Scientist: What surface does this nanobody cover on its target, the antitoxin Xre/MbcA/ParS-like toxin-binding domain-containing protein from Micrococcaceae?

The target sequence is: MSMISVGQAYRETSRMDIHTVARELNEALGPTLVAVLAGVRDRKLPGKWAKPDGVSPRHESERRLKTAHRVWRSLSQSTDAHIARSWFISLNPLLDETAPVEALNAGMDRAVLEAAAAYLADAHDI

The starting binder is: QVQLVETGGGLVQAGGSLRLSCAASGRTFSILFVAWFRQAPGTEREFVALIFRGGVELYADSVKGRFVISRDNDKNMAYLQMNSLKSEDTAIYYCGALKAGFTLSDNLPPSVAYWGQGTQVTVSS

Computed backbone of the complex, before any changes:
Amino acid sequence: MSMISVGQAYRETSRMDIHTVARELNEALGPTLVAVLAGVRDRKLPGKWAKPDGVSPRHESERRLKTAHRVWRSLSQSTDAHIARSWFISLNPLLDETAPVEALNAGMDRAVLEAAAAYLADAHDI
Amino acid sequence: QVQLVETGGGLVQAGGSLRLSCAASGRTFSILFVAWFRQAPGTEREFVALIFRGGVELYADSVKGRFVISRDNDKNMAYLQMNSLKSEDTAIYYCGALKAGFTLSDNLPPSVAYWGQGTQVTVSS
């Protein structure tokens, strides 16, 4: 089975409009976790972003949402959705024992991408 | 498994303050976040605030600026400092926790895995 690469997932997410990205993340992680990873304190913003004609996230939130979506696509295609969701909220040794949603909140997009790539490499080598 | 016990509820005048405590026991090293919810008679349980192990906080709009959540990981305690209380804050307050490393159930958004028994807060006019 061919594993979707993080680079391929990046290109796919870059073509999607941000409102669709937000809606898919809300369905995958729930709006509370999406608010956290996007770096916003308003738990209602992810629902507003998810509407096709809704409010657009600010640049920093958009960046985090796209990073999260890229990781989500890669993990869920290589594992199942429940394992992929659990990864976002599990303490990660490559992220100084923080959860990926917390690391995204802190703006550590590259570190999260690298941790996801490492996870996928280990899962594939089994 | 984790057990949670809320304390610190009571009767307070509008404008006053209370501090709620949530004591966790059992396998507490794995608690990812602690959250406070509240429920007034005839309503659904409503989100109030949460705090992650790493210190990230989130608040409901209705309490932002008035309530402060905190945690002491060494003591397995979480706290909700409630200031400038209003009659609409009257409710049973529950703490809840989600364990790190566990696969969530099929629920979206993430579900609270453990609940306390609740503590009553009553704000008089």

Colleague: It covers a patch of helices and loops that mixes hydrophobic, polar and charged side chains. All structures and binding outcomes here are computational predictions, with no experimental measurements behind them. Numbering runs sequentially along each chain and follows no antibody scheme.

Scientist: In the first trial, does binding go down after L104F in CDR3?

Colleague: No, it is predicted to go up. The starting binder has no reliable placement on the target, whereas the variant settles with F104 against target T32 and L33. The larger aromatic side chain may supply a hydrophobic anchor. This becomes the working design.

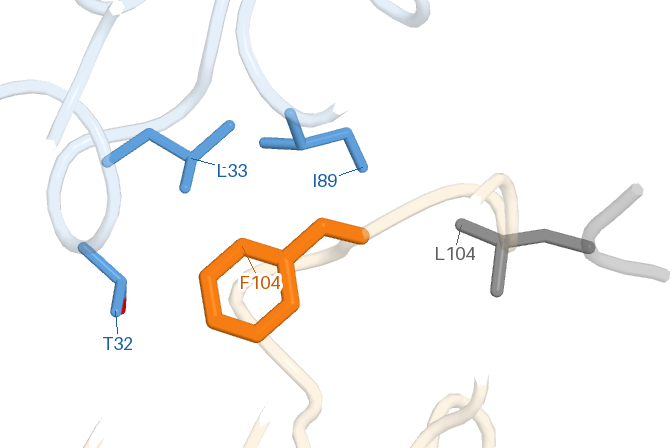
L104F near target T32, L33 and I89, with the old binder laid onto the new pose, the old side chain gray, the new one orange and target residues blue. Throughout, dashed lines are the polar contacts of just the one model drawn; the text counts only contacts that most of the models share.

Scientist: Are G55K in CDR2 and G101D and F104Y in CDR3 likely to strengthen binding together?

Colleague: No, they are predicted to weaken it greatly. Beforehand, binder G55 grazes target E102, binder G101 grazes target S86, I89 and S90, and binder F104 rests on target T32 and L33. Afterward there is no dependable pose. Crowding at either glycine or burial of the new hydroxyl could be responsible, but their effects cannot be separated.

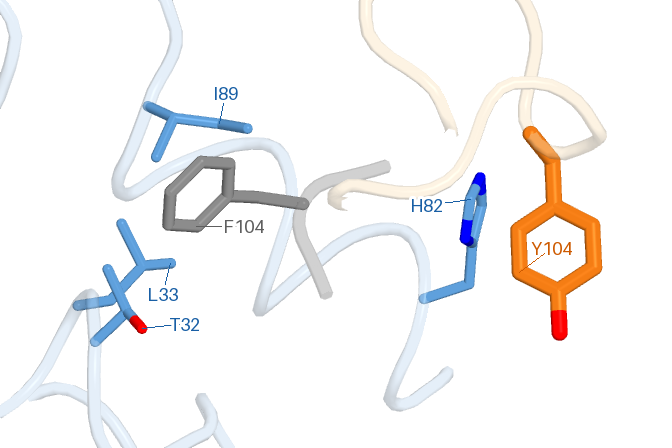
F104Y laid onto the earlier pose, with target T32, L33, H82 and I89.

Scientist: Does G101F make this a better binder?

Colleague: No, a far worse one in the prediction. Glycine's light contact with target S86, I89 and S90 gives way to an uncertain pose. The loop probably passes too close to the target to fit a ring.

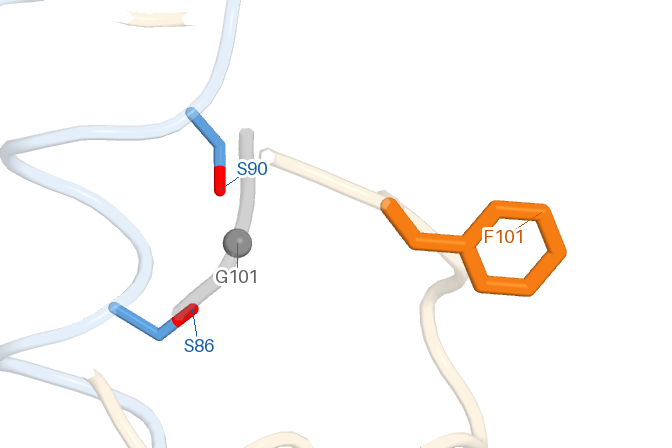
G101F laid onto the earlier pose, with target S86 and S90.

Scientist: Rank G54P in CDR2 against the working design: which binds more strongly?

Colleague: The working design, by a wide predicted margin. Binder G54 makes a backbone hydrogen bond to target E102, while the proline variant finds no convincing placement. Proline lacks an amide hydrogen and restricts backbone shape, and either could disrupt that bond.

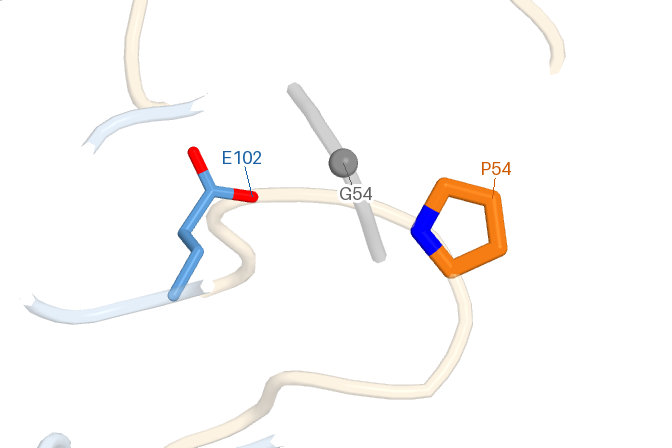
G54P laid onto the earlier pose, with target E102.

Scientist: In what direction, if any, would D106L in CDR3 move binding?

Colleague: Sharply downward, as modelled. Binder D106 lies against target P31 and T32, hydrogen bonding to both the backbone and side chain of that threonine. Leucine's side chain can make neither bond, which may be why the pose becomes unreliable.

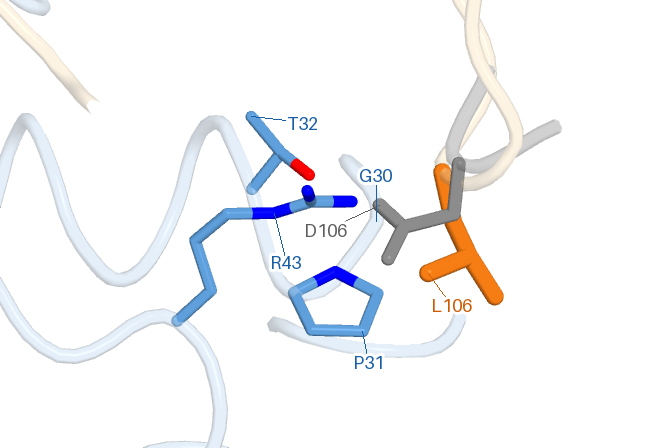
D106L with target G30, P31, T32 and R43.

Scientist: Does L50G in CDR2 make the association less stable?

Colleague: Yes, it is computed to be much less stable. Binder L50 only brushes target T32, yet with glycine no clear pose remains. So slight a contact hardly explains the loss; perhaps leucine supports the binder's own loops.

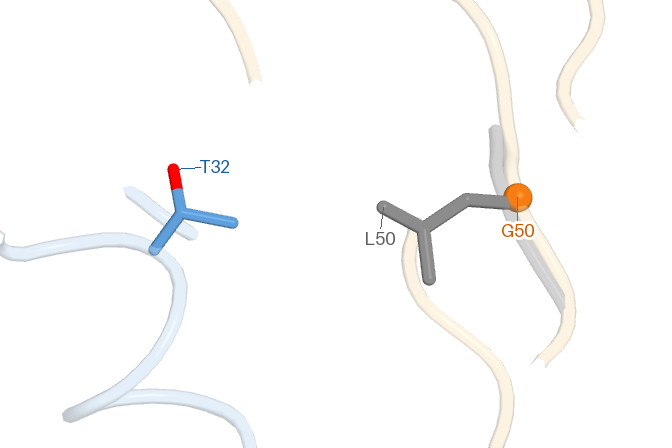
L50G laid onto the earlier pose, with target T32.

Scientist: After V56S in CDR2, does binding go down?

Colleague: Yes, predicted binding falls steeply. Binder V56 sits against target E102 and N105, and the serine variant cannot be placed with confidence. Even polar residues offer carbon surface for packing, which valine probably covers better than serine. The working design still carries only L104F.

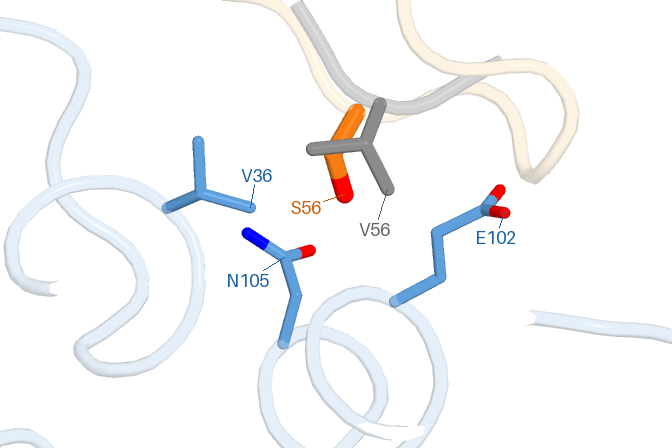
V56S laid onto the earlier pose, with target V36, E102 and N105.

Scientist: Is G54R likely to strengthen binding?

Colleague: Yes, the prediction says so. Binder R54 keeps the backbone hydrogen bond to target E102 and adds packing against target T98. Elsewhere, binder G101 gains backbone hydrogen bonds to target S86 and the backbone of target I89. Unlike proline, arginine apparently adds reach while preserving the backbone interaction. The substitution is kept.

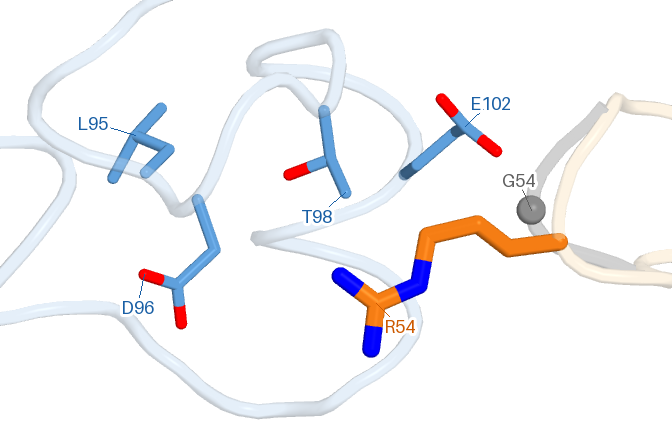
G54R with target L95, D96, T98 and E102.

Scientist: Does L98M in CDR3 make a better binder?

Colleague: No, this variant is predicted to be much worse. Binder L98 has no persistent contact with the target, and with methionine the whole pose is uncertain. The contacts don't explain this.

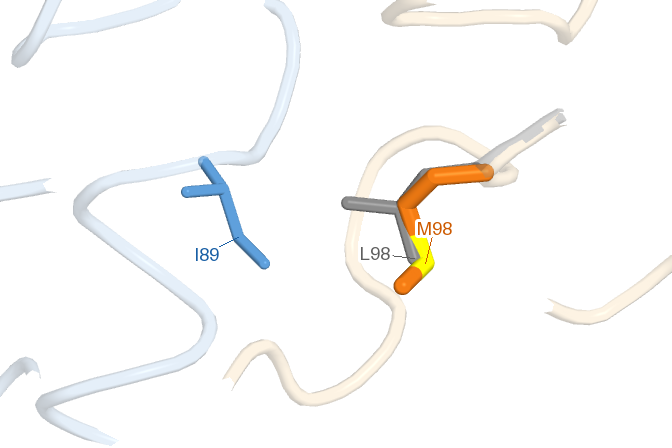
L98M with target I89.

Scientist: Rank R53G in CDR2, plus F102A and V112I in CDR3, against the working design: which binds more strongly?

Colleague: The variant appears stronger in the prediction. Binder R53 leans on target L91, whereas its glycine replacement grazes target E102. Binder position 102 goes from brushing target I89 to brushing target S86 and I89, and binder position 112 makes no lasting contact either way.

Elsewhere, binder E57 gains a salt bridge with target R41, binder D61 meets target K44, and binder F104 trades target T32 for I89. Removing bulk may let the loops settle differently, but no single substitution can take the credit. All three carry forward.

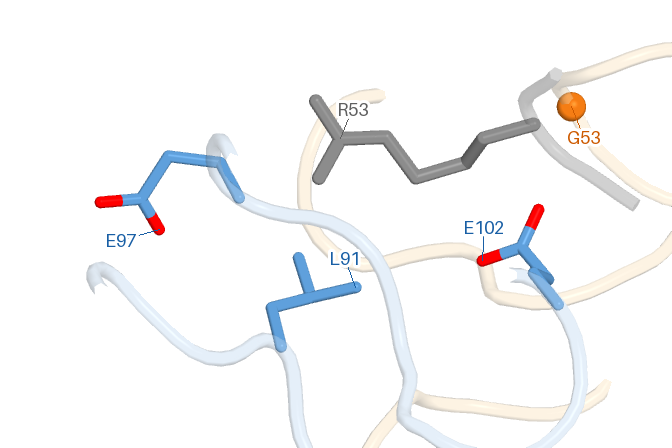
R53G with target L91, E97 and E102.

Scientist: Which way, if any, would V56I, A102Y and T103D together move binding?

Colleague: Far downward, by prediction. Binder V56 contacts target N105, and isoleucine also reaches target V36 and E102. Binder A102 skims target S86 and I89, while tyrosine skims only the latter. Binder position 103 has no steady contact before or after, and binder D106 loses its packing against target G30. Added bulk or charge might disturb CDR3, but the cause is not isolated. More contact at one position does not ensure a better design.

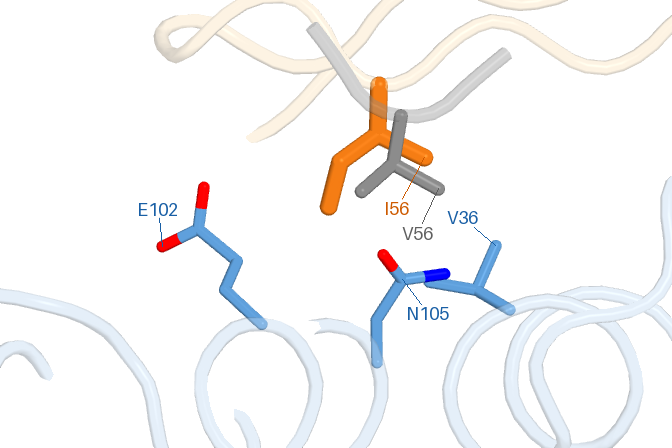
V56I with target V36, E102 and N105.

Scientist: Do F29S in CDR1 and P110K in CDR3 make the association less stable?

Colleague: No, it is expected to become more stable. Binder position 29 only grazes target L91 with either side chain, and binder position 110 has no regular partner. Binder F104 returns from target I89 to T32, binder F52 loses packing against target V101, and binder D106 loses a salt bridge with target R43. These changes don't account for the gain. Both substitutions enter the working design.

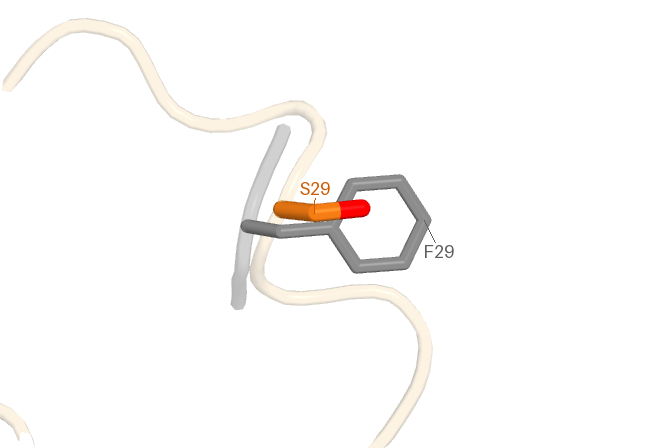
F29S, with no target residue close enough to be drawn.

Scientist: Does binding go down after G101R?

Colleague: Yes, computed binding goes down. Arginine lies against target S90, but glycine's backbone hydrogen bonds to target S86 and I89 disappear, as does the salt bridge from binder E57 to target R41. Together with the phenylalanine trial, and the less conclusive combination containing aspartate, this suggests that a side chain here obstructs the backbone's close approach. Glycine stays.

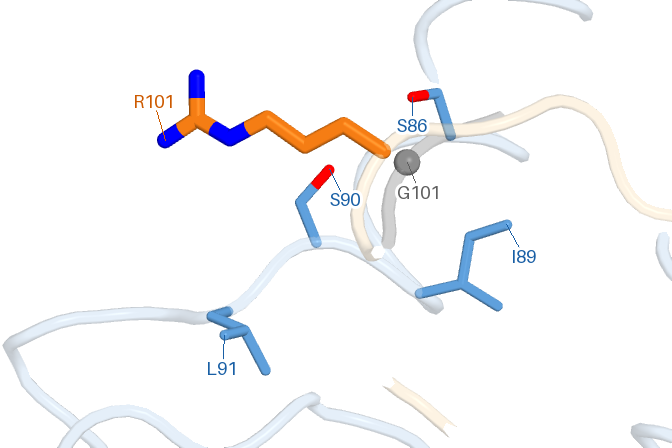
G101R with target S86, I89, S90 and L91.

Scientist: Is F52D in CDR2 likely to strengthen binding?

Colleague: No, it is predicted to weaken it severely. Binder F52 covers target V36 and E102, while aspartate holds no steady contact. The pose shifts: binder F104 gains target I89, but binder R54 loses its hold on target T98 and E102, and binder L58 leaves target V36. A short, negative side chain probably suits neither the hydrophobic valine nor the negative glutamate.

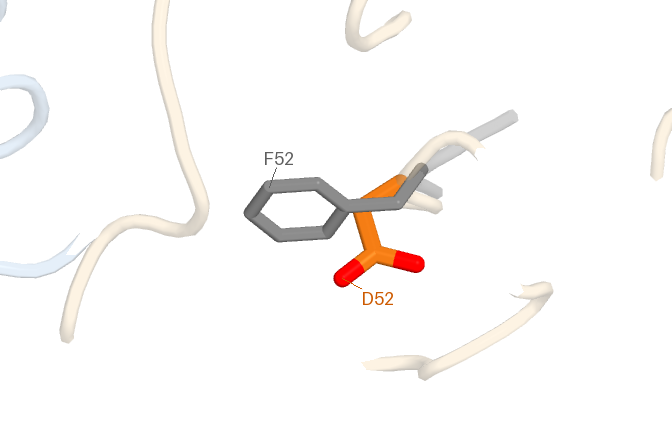
F52D, with the old binder laid onto the new pose and no target residue close enough to be drawn.

Scientist: Does S29L make a better binder?

Colleague: No, predicted binding is about the same. Leucine, like serine, only skims target L91, so extra hydrophobic surface seems to have little to engage here. The working design keeps serine.

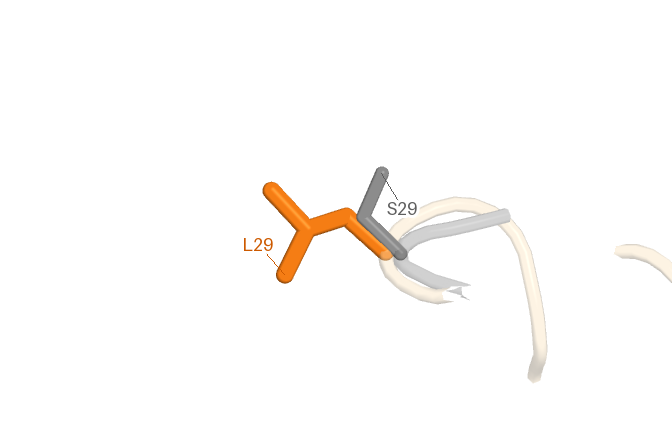
S29L, with no target residue near enough to be drawn.

Scientist: Rank L98M against the present working design: which binds more strongly?

Colleague: The variant is predicted to be stronger, and it is kept. Where leucine has no steady contact, binder M98 lightly touches target I89. Binder G53 gains a backbone hydrogen bond to target E102, and binder D61 no longer sits close to the like charge of target D42. Those changes may outweigh losing binder E57's salt bridge with target R41 and binder D106's packing against target T32. The same substitution is strongly unfavorable in the earlier trial, so its effect seems to depend on the surrounding sequence.

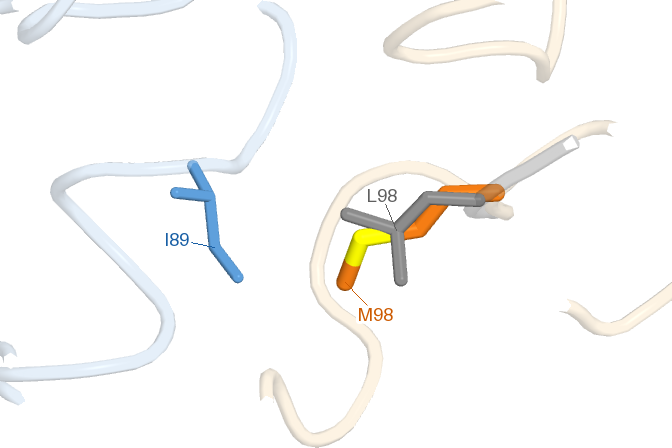
L98M in this working design, with target I89.

Scientist: Which design is best overall?

Colleague: The one carrying F29S, R53G, G54R, L98M, F102A, L104F, P110K and V112I. It has a confidently modelled interface and is predicted to bind far better than the start.

Its sequence is: QVQLVETGGGLVQAGGSLRLSCAASGRTSSILFVAWFRQAPGTEREFVALIFGRGVELYADSVKGRFVISRDNDKNMAYLQMNSLKSEDTAIYYCGAMKAGATFSDNLPKSIAYWGQGTQVTVSS

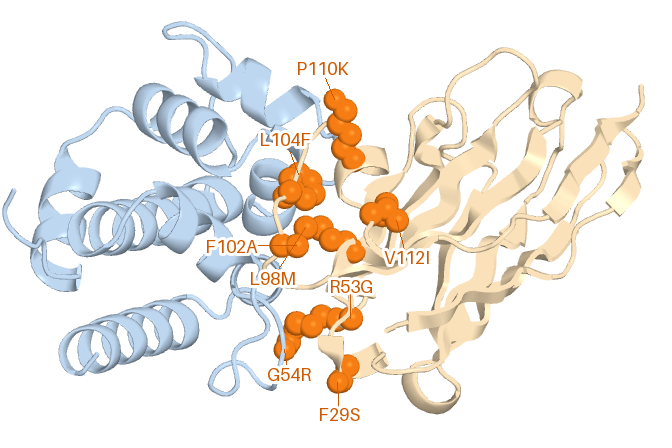
The whole final complex, with the target pale blue, the binder pale orange and side chains that differ from the start as orange spheres.

Scientist: What does this target want from a binder?

Colleague: In CDR3, the predictions favor phenylalanine at 104 against target T32 and L33, aspartate at 106 hydrogen bonding to target T32, and glycine at 101, whose backbone bonds to target S86 and I89. In CDR2, they favor an aromatic ring at 52 over target V36 and E102, valine at 56 against target N105, and backbones at 53 and 54 that can bond to target E102. Binder R54 also packs against and hydrogen bonds to target T98.

Other modelled contacts go untested by substitution. Binder L32 and A100 meet target I89 and L91 respectively, binder F47 and L58 lie against target R43, and binder D61 forms a salt bridge with target K44.

On the binder, the predictions argue against bulk at 101, proline at 54, negative charge at 52, a hydrophobic replacement at 106, and trimming L50 or V56. Positions with little direct contact can still matter, so a substitution is best judged within the sequence that carries it.